# Substitutions in a nanobody against 3-hydroxyacyl-ACP dehydratase

Target, 3-hydroxyacyl-ACP dehydratase from Bacteroidota: MKKLFTIESVTATEPGNFRATARLNTTHEVFQGHFPEVPILPGVCSLYLIRICTETILGKKLQYVAVGTCKFSSVVEPLREETLLMNAKTEVQEETNEIKVSAELQYGTHPVLKMQALMKEVGI

Starting nanobody (the binder), numbered sequentially along its chain: QVQLVESGGGLVQPGGRLRLSCAASGFTSSSYSMQWYRQSPGTERELVAAILGSDGYTDYGDSVKGRFTISRDNAKTTVYLEMNSLKPEDTATYYCSANKDGEQYWGRGTQVTVSS

Folding the sequences together gives this model.
């Protein structure tokens, strides 16, 4: 089965912050449905990508505790070969050791998702 | 202090094979991720292969997919890159990278030259 994302880079920008790039497999089965003219990237797929990239930067196994603010602009233009660009900030919460993540995901110049969430390390 | 040491580079003919190793030391735990990048003169550094996240998600650059394989030892101190069906376009300095707690570390690189 073909992957939905090919992650091209995950780069630390400042302590705890990172930038990631990925290519979207626009022919993936997830885009087959009732929206042939306006393909939609499901929010759970975006959350997965954010978690994988965050885990990569922090070197930890993480799980979501809560997803707070989440704004979608779900338009994907597959005929325009564009890059998924993620910019994220992470901050360890001193009292709980949970990780606050603020992430923005764009496809080309089009916003896909803005999100704030809490994650925790698995096995603590 | 953290150190990443690449080895296994060299001169090889087109169609040949090489295995790169990257040994990590100085981390206080085995909780870190490791990747391979490469760079040719006049180009940007590009991701070649990675074990991303915590669940063994692997990814490859399009130009190496199906030819290169990334793996990591059970102790998680060494990452390998098995390179098969090598082409002149694979000529580059190959860098090991690791991430922990939001910091990114780099090795000094190992040269791979594919030439007849």
């Amino acid at each position: 089965m073909k992957k939905l994302f090919t992650i091209e880079s995950v780069t630390a920008t400042e302590p705890g912050n990172f930038r990631a790039t990925a290519r979207l497999n626009t022919t993936h089965e997830v885009f087959q449905g009732h929206f042939p003219e306006v393909p939609i990237l499901p929010g759970v797929c975006s959350l997965y990508l954010i978690r994988i990239c965050t885990e990569t930067i922090l070197g930890k196994k993480l799980q979501y505790v809560a997803v707070g603010t989440c704004k979608f602009s779900s338009v994907v233009e597959p005929l325009r070969e564009e890059t998924l660009l993620m910019n994220a900030k992470t901050e360890v919460q001193e009292e709980t050791n949970e990780i606050k993540v603020s992430a923005e995901l764009q496809y080309g110049t089009h916003p896909v998702l803005k999100m704030q969430a809490l994650m925790k390390e698995v096995g603590i | 202090q953290v150190q990443l040491v690449e080895s296994g580079g060299g001169l090889v003919q087109p169609g040949g094979r090489l295995r790169l190793s990257c040994a990590a030391s100085g981390f206080t735990s085995s909780s870190y991720s490791m990747q391979w990048y490469r760079q040719s003169p006049g180009t940007e550094r590009e991701l070649v292969a990675a074990i991303l996240g915590s669940d063994g998600y692997t990814d490859y650059g399009d130009s190496v997919k199906g030819r290169f394989t990334i793996s990591r030892d059970n102790a998680k101190t060494t990452v390998y890159l098995e390179m098969n069906s090598l082409k002149p376009e694979d000529t580059a300095t190959y860098y090991c990278s690791a991430n922990k707690d939001g910091e990114q570390y780099w090795g000094r690189g190992t040269q791979v030259t594919v030439s007849s």

All structures and effects on binding were predicted by computation, and none was measured.

## Positions across the three CDRs

The first mutant had asparagine in place of the binder's Ser33, which had no assignable contacts because the starting design lacked a reliable pose. Its predicted grip on the target neither tightened nor loosened. The pose remained uncertain, and serine was kept.

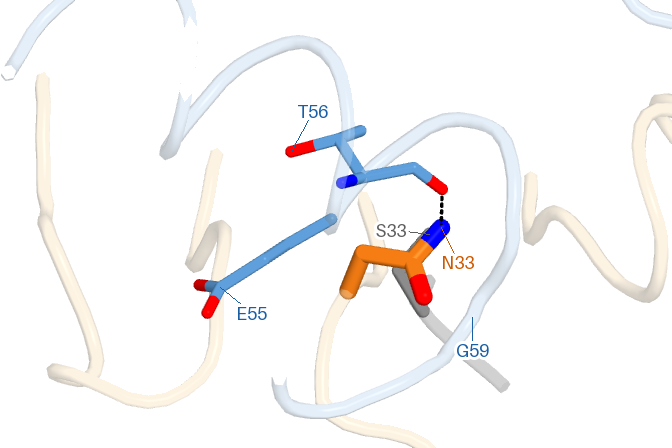
Asparagine in place of Ser33 with target Glu55, Thr56 and Gly59; close-ups show the old side chain in gray, the new one in orange and target residues in blue. Each close-up shows one of several predicted models, with close polar atoms joined by dashes; some don't hold up in repeat predictions, and the text doesn't count them.

Arginine in place of Gly53 (CDR2) and aspartate in place of Gly102 (CDR3) were tested together, again without known contacts. The pair was predicted to be unfavorable for binding and was dropped. Neither design docked reliably, so contacts could not explain the difference.

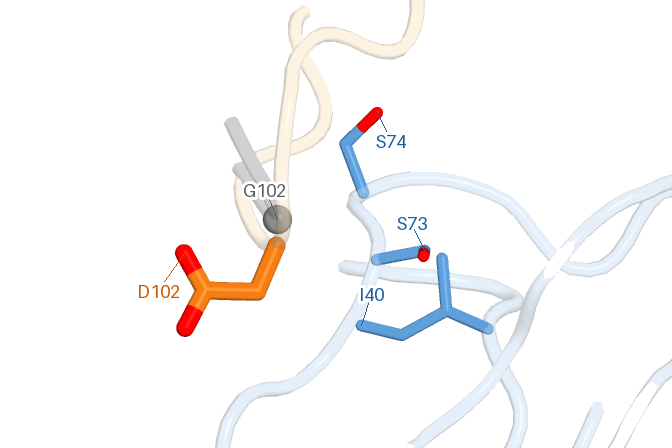
Aspartate in place of Gly102 with target Ile40, Ser73 and Ser74, the old binder overlaid on the new pose.

The next mutant carried phenylalanine in place of Asn99, another CDR3 residue with no defined partner. Relative to the starting design, predicted binding improved greatly, making this the best design so far. A well-defined pose emerged, with Phe99 against Thr56 and Ile57 of a target helix. The ring probably anchored the loop by covering nonpolar surface that a small amide could not.

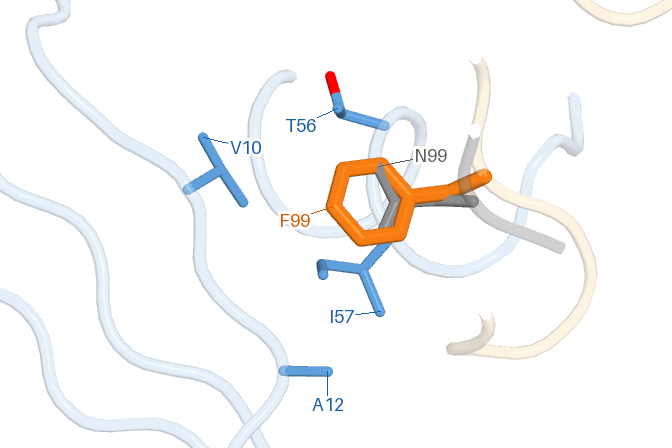
Phenylalanine in place of Asn99 with target Val10, Ala12, Thr56 and Ile57.

## CDR2 and the flanking loops

Isoleucine in place of Leu52 was combined with lysine in place of Gly53. Leu52 had rested on target Ile7, while Gly53 had grazed target Ile52, Glu55 and Thr56. The predicted outcome was a large loss of affinity, and both were discarded. No reliable pose remained. Lysine may have been too bulky so near the helix, although the two effects could not be separated.

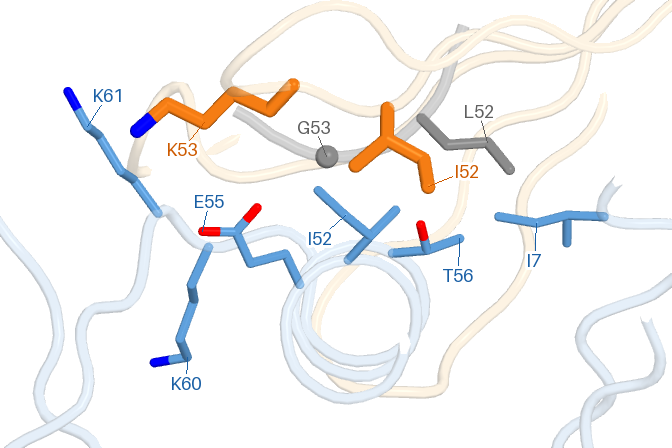
Isoleucine and lysine in place of Leu52 and Gly53, overlaid on the earlier pose with target Ile7, Ile52, Glu55, Thr56, Lys60 and Lys61.

Another mutant had tyrosine in place of Ser54 and phenylalanine in place of Asp101. Ser54 had hydrogen-bonded to target Glu55 through both backbone and side chain and touched target Lys61; Asp101 had formed a backbone hydrogen bond with target Leu58. The modelled grip loosened sharply, and neither was retained. The pose became uncertain, and either aromatic ring could have been responsible.

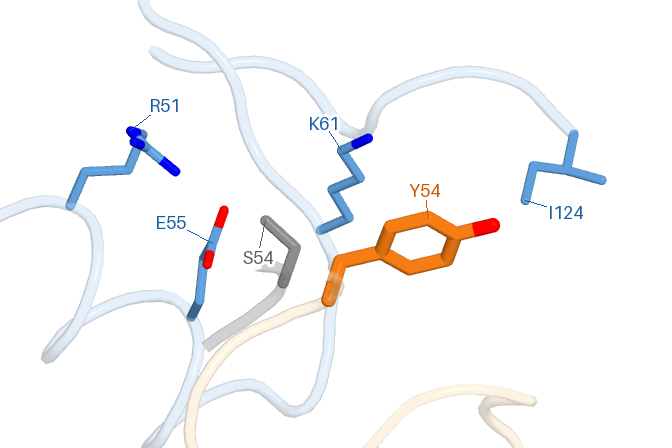
Tyrosine in place of Ser54 with target Arg51, Glu55, Lys61 and Ile124.

Histidine in place of Ser31 (CDR1) was paired with threonine in place of Glu103 (CDR3). Ser31 had only brushed target Gly59, and Glu103 had no stable contact. The pair was predicted to be favorable for binding and entered the best design so far. Neither new residue held the target steadily, but binder Asp59 now met target Ile7, and binder Lys65 no longer lay near the like-charged target Arg23. The benefit may have been indirect and could not be assigned to either substitution.

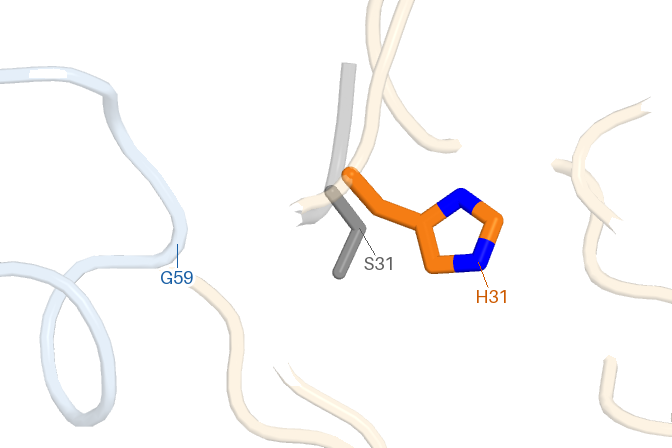
Histidine in place of Ser31 with target Gly59.

Tyrosine in place of Ser54, the partner of target Glu55 and Lys61, was then combined with glycine in place of Tyr32, which had no lasting contact. Predicted binding persisted essentially unchanged, and the pair was not adopted. Tyr54 kept the backbone bond to Glu55 and the contact with Lys61 but lacked serine's side-chain bond. Binder Ser33 and Asp55 lost their polar links and Lys65 again approached target Arg23, while binder Gln35 and Phe99 reached target Val10. These changes may have offset one another.

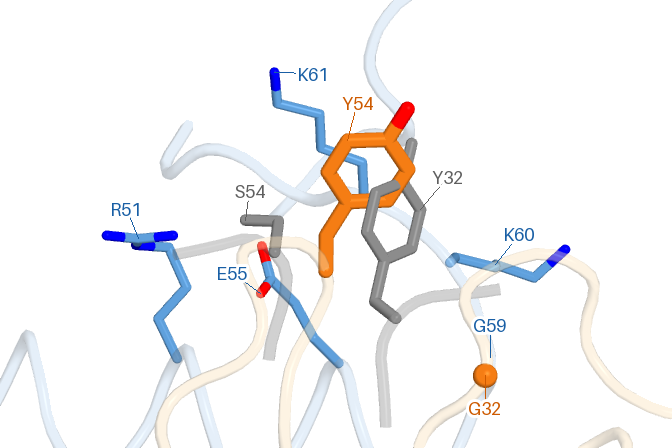
Tyrosine and glycine in place of Ser54 and Tyr32 with target Arg51, Glu55, Gly59, Lys60 and Lys61.

## Positions 99 and 52 and their neighbors

Isoleucine in place of Phe99 changed the residue lying against target Thr56 and Ile57. A large loss of affinity was predicted, so phenylalanine stayed. Ile99 touched only Ile57, and the backbone bond between binder Asp101 and target Leu58 disappeared. Binder Thr58 gained a hydrogen bond to target Lys3, but Lys65 moved near target Arg23. Hydrophobicity alone seemed insufficient without the ring's reach and flat face.

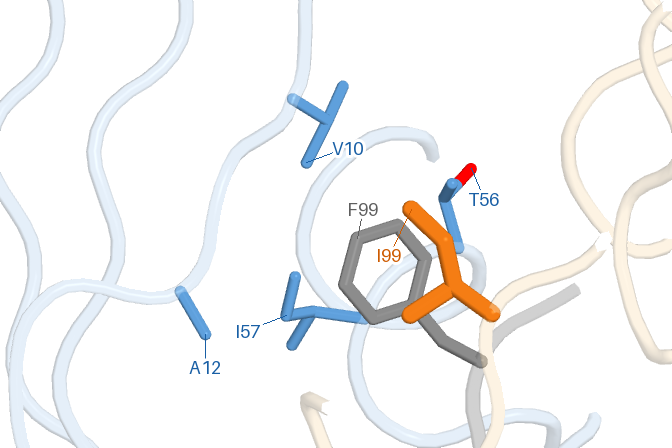
Isoleucine in place of Phe99 with target Val10, Ala12, Thr56 and Ile57.

Tyrosine in place of Leu52 altered a contact with Ile7, on a strand of the target. The predicted grip tightened, and this mutant became the best design so far. Tyr52 still lay against Ile7, extended to target Val10 and hydrogen-bonded to the Ile7 backbone. It probably suited the strand by supplying a broad ring for the nonpolar side chains and a hydroxyl for the main chain.

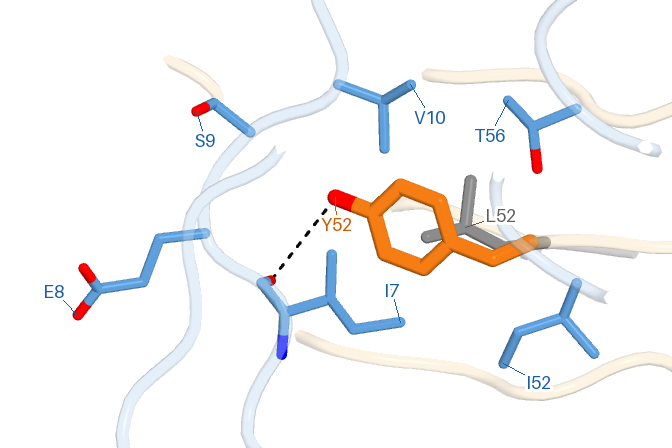
Tyrosine in place of Leu52 with target Ile7, Glu8, Ser9, Val10, Ile52 and Thr56.

Phenylalanine in place of Asp101 was next tested alone. By then the aspartate had a salt bridge to target Lys60 as well as its backbone bond to target Leu58. The substitution was predicted to be highly unfavorable for binding and was rejected. The nanobody docked differently, with Phe101 touching target Pro36 and bonding to its backbone. Losing the charge pair may have weakened the original pose, and this substitution might also account for the earlier result alongside Tyr54.

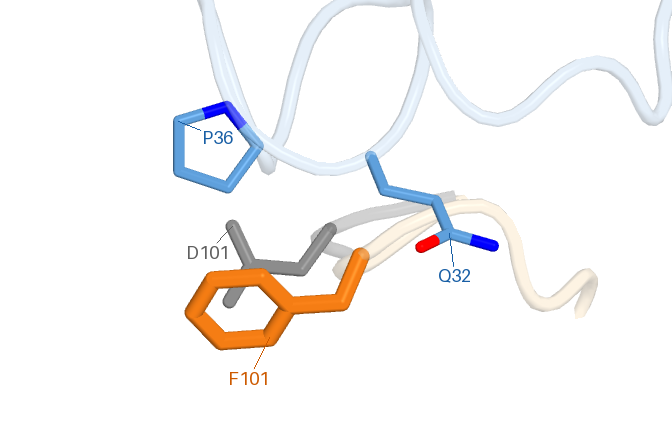
Phenylalanine in place of Asp101 with target Gln32 and Pro36, the old binder overlaid on the new pose.

Glutamine in place of Gly53 added a side chain where the binder's backbone now hydrogen-bonded to target Thr56. Relative to the best design so far, computed binding deteriorated steeply, and glycine was kept. The mutant had no dependable pose. Together with the arginine and lysine mutants, this suggested little room for a long side chain here.

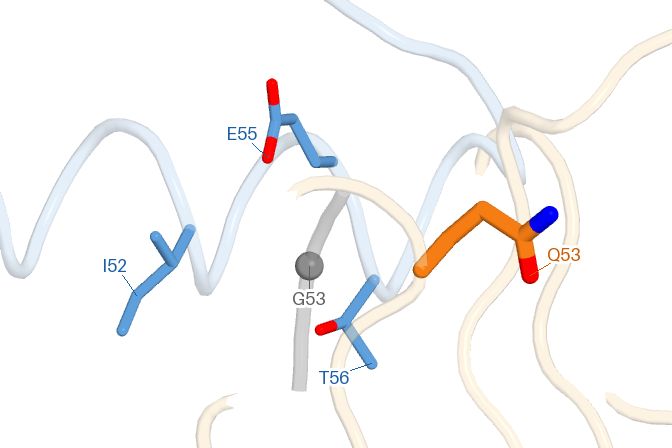
Glutamine in place of Gly53, overlaid on the earlier pose with target Ile52, Glu55 and Thr56.

Arginine in place of Tyr52 was combined with asparagine in place of Phe99. The former ring had engaged target Ile7 and Val10, and the latter target Ala12, Thr56 and Ile57. The predicted outcome was a large loss of affinity, and both rings were retained. The complex could no longer be modelled reliably, plausibly because polar groups suited these largely nonpolar patches poorly, though the share of each substitution was unknown.

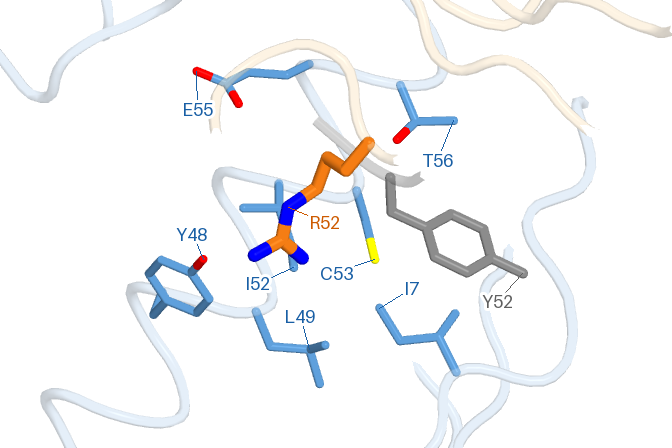
Arginine in place of Tyr52, overlaid on the earlier pose with target Ile7, Tyr48, Leu49, Ile52, Cys53, Glu55 and Thr56.

## CDR1 and CDR3 side chains

One mutant had asparagine in place of Ser30, which made no steady contact, and arginine in place of Lys100, which skimmed target Ile57 and Leu58. Its expected grip was neither tighter nor looser, and it was set aside. Both new residues behaved like the old ones, although binder Phe99 lost touch with target Ala12. Conservative changes at the rim probably mattered little.

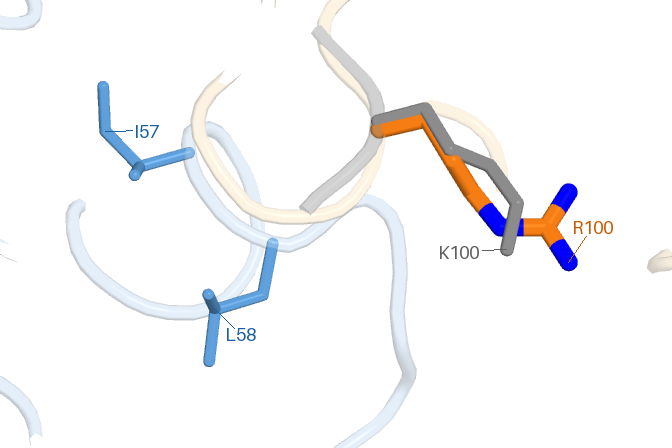
Arginine in place of Lys100 with target Ile57 and Leu58.

Arginine in place of the noncontacting Ser30 was paired with glutamine in place of Tyr52, the partner of target Ile7 and Val10. This combination was predicted to be unfavorable for binding and was not kept. Arg30 reached target Ile124, while Gln52 left the strand and hydrogen-bonded to target Ile52, Glu55 and Thr56. Binder Ser33, Gly53 and Ser54 each lost a hydrogen bond to that helix. Glutamine may have displaced existing bonds, but its effect was not isolated.

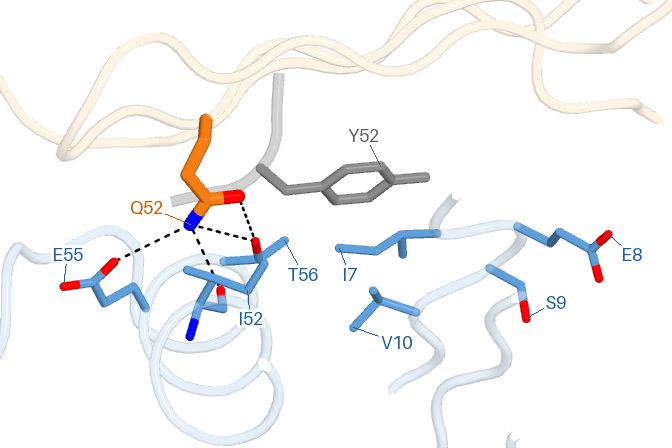
Glutamine in place of Tyr52 with target Ile7, Glu8, Ser9, Val10, Ile52, Glu55 and Thr56.

## CDR2 and CDR3 against the strand and helix

Valine in place of Tyr52 put a small branched residue where the ring had spanned target Ile7 and Val10. Modelled binding deteriorated greatly, and tyrosine stayed. Val52 touched target Ile7 and Ile52 but neither reached Val10 nor bonded to the strand's backbone. It was probably too short to fill the site.

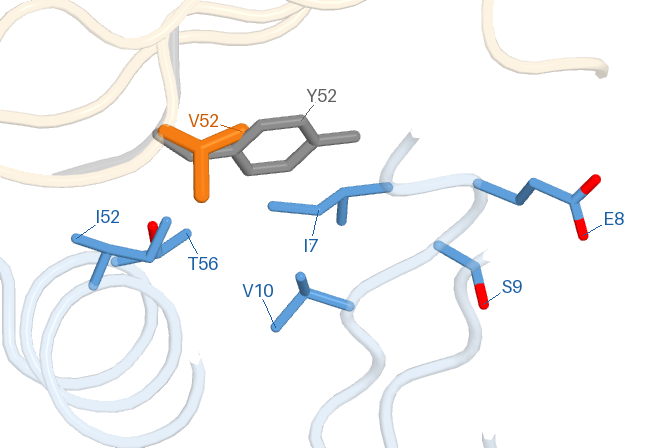
Valine in place of Tyr52 with target Ile7, Glu8, Ser9, Val10, Ile52 and Thr56.

Serine in place of Asp55 removed a carboxylate that had hydrogen-bonded to target Tyr48 and formed a salt bridge with target Arg51. A large loss of affinity was predicted, and aspartate was retained. No reliable pose was found. Short, uncharged serine presumably could not replace those links, although the Gly32 and Tyr54 mutant had lost them without a net penalty.

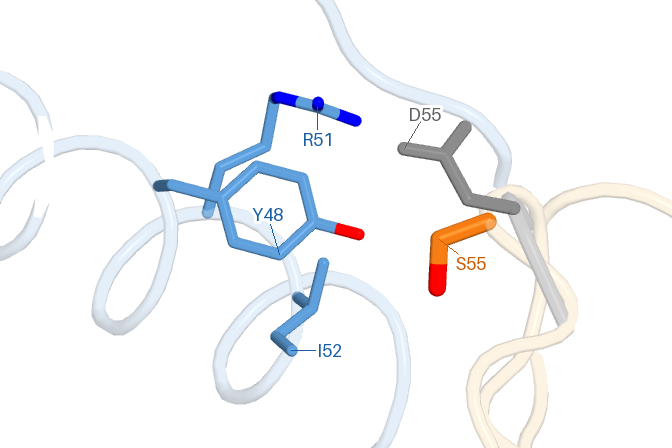
Serine in place of Asp55, overlaid on the earlier pose with target Tyr48, Arg51 and Ile52.

Glutamate in place of Tyr52 introduced a charge at the contact with target Ile7 and Val10. The predicted grip loosened drastically, and the substitution was dropped. The pose was indeterminate. A carboxylate would likely be costly to bury there, and it could not donate a hydrogen bond as the hydroxyl could.

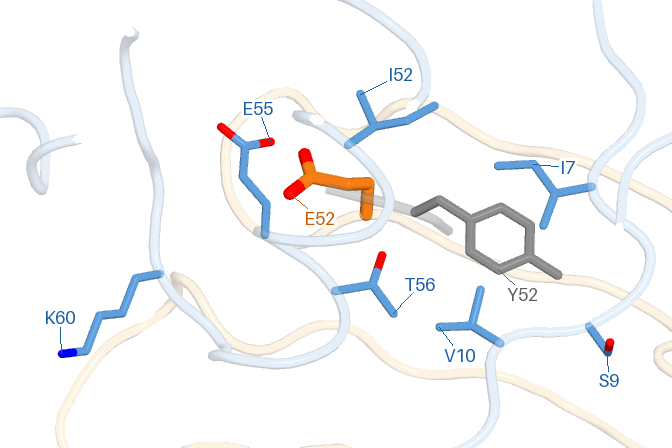
Glutamate in place of Tyr52 with target Ile7, Ser9, Val10, Ile52, Glu55, Thr56 and Lys60.

Isoleucine in place of Ser54 changed the residue that had bonded twice to target Glu55 and touched target Lys61. It was computed to be strongly unfavorable for binding, so serine was kept. The mutant did not dock reliably. Because tyrosine had been tolerated in one pairing, size or loss of the serine hydroxyl seemed an incomplete explanation. Isoleucine's branch near the backbone may have distorted the turn.

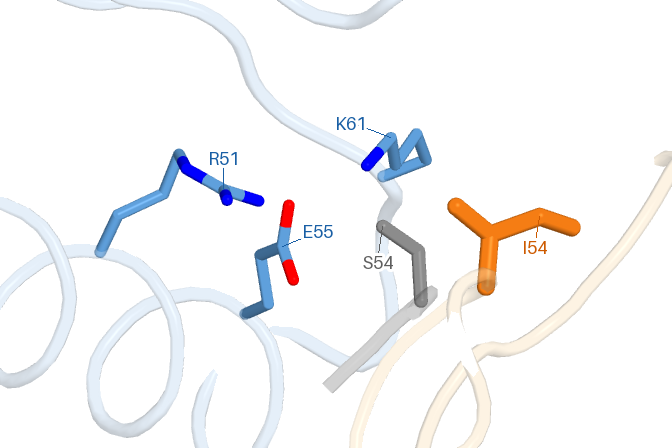
Isoleucine in place of Ser54 with target Arg51, Glu55 and Lys61.

Glutamate in place of Gly102 altered a residue whose backbone had hydrogen-bonded to that of target Ile57. Relative to the best design so far, predicted binding deteriorated severely, and glycine remained. No trustworthy pose resulted. The close approach of the two backbones may have required glycine's small size or flexibility, consistent with the earlier mutant containing Asp102.

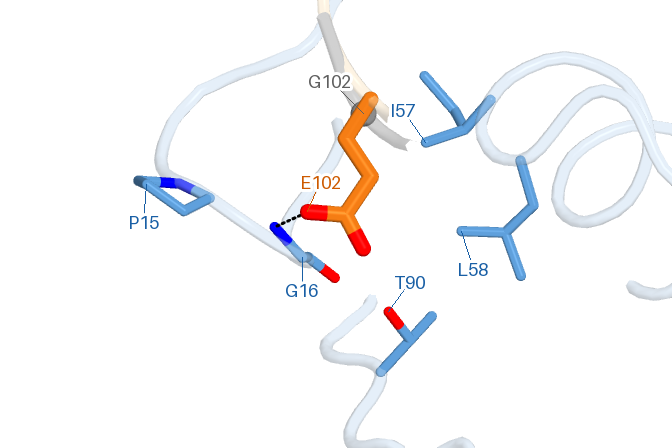
Glutamate in place of Gly102 with target Pro15, Gly16, Ile57, Leu58 and Thr90.

## The resulting interface

The best design overall carried His31, Tyr52, Phe99 and Thr103. It had a confidently modelled interface and was predicted to bind far better than the starting nanobody.

Final sequence: QVQLVESGGGLVQPGGRLRLSCAASGFTSSHYSMQWYRQSPGTERELVAAIYGSDGYTDYGDSVKGRFTISRDNAKTTVYLEMNSLKPEDTATYYCSAFKDGTQYWGRGTQVTVSS

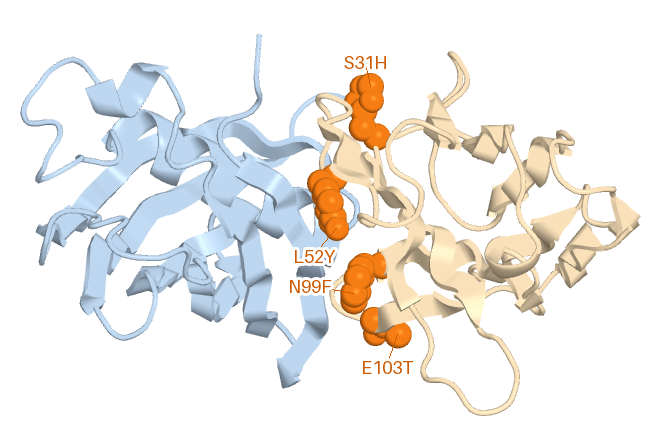
The final complex, with the target in pale blue, the binder in pale orange and side chains that differ from the start as orange spheres.

The predictions favored two aromatic anchors on the binder: phenylalanine at 99 against target Ala12, Thr56 and Ile57, and tyrosine at 52 against target Ile7 and Val10, with a bond to the strand's backbone. They also favored glycine at binder positions 53 and 102, where the backbone met the target helix, and serine at 54 beside target Glu55. Aspartate was preferred at 55, facing target Tyr48 and Arg51, and at 101, facing target Lys60.

Binder Ser33 bonded to target Thr56, and His31 touched target Lys61 in the final model, although His31 was favored only jointly with Thr103. Binder Tyr57, Thr58 and Asp59 engaged the target's N-terminal stretch from Lys3 to Ile7, Tyr57 also reached target Tyr48 and Ile52, and framework Asp62 paired with target Arg23. These four binder residues were never varied.

The predictions argued against small, branched or charged residues at binder position 52, asparagine or isoleucine at 99, and isoleucine at 54. They likewise disfavored long side chains at either glycine and removal of the charge at 55 or 101.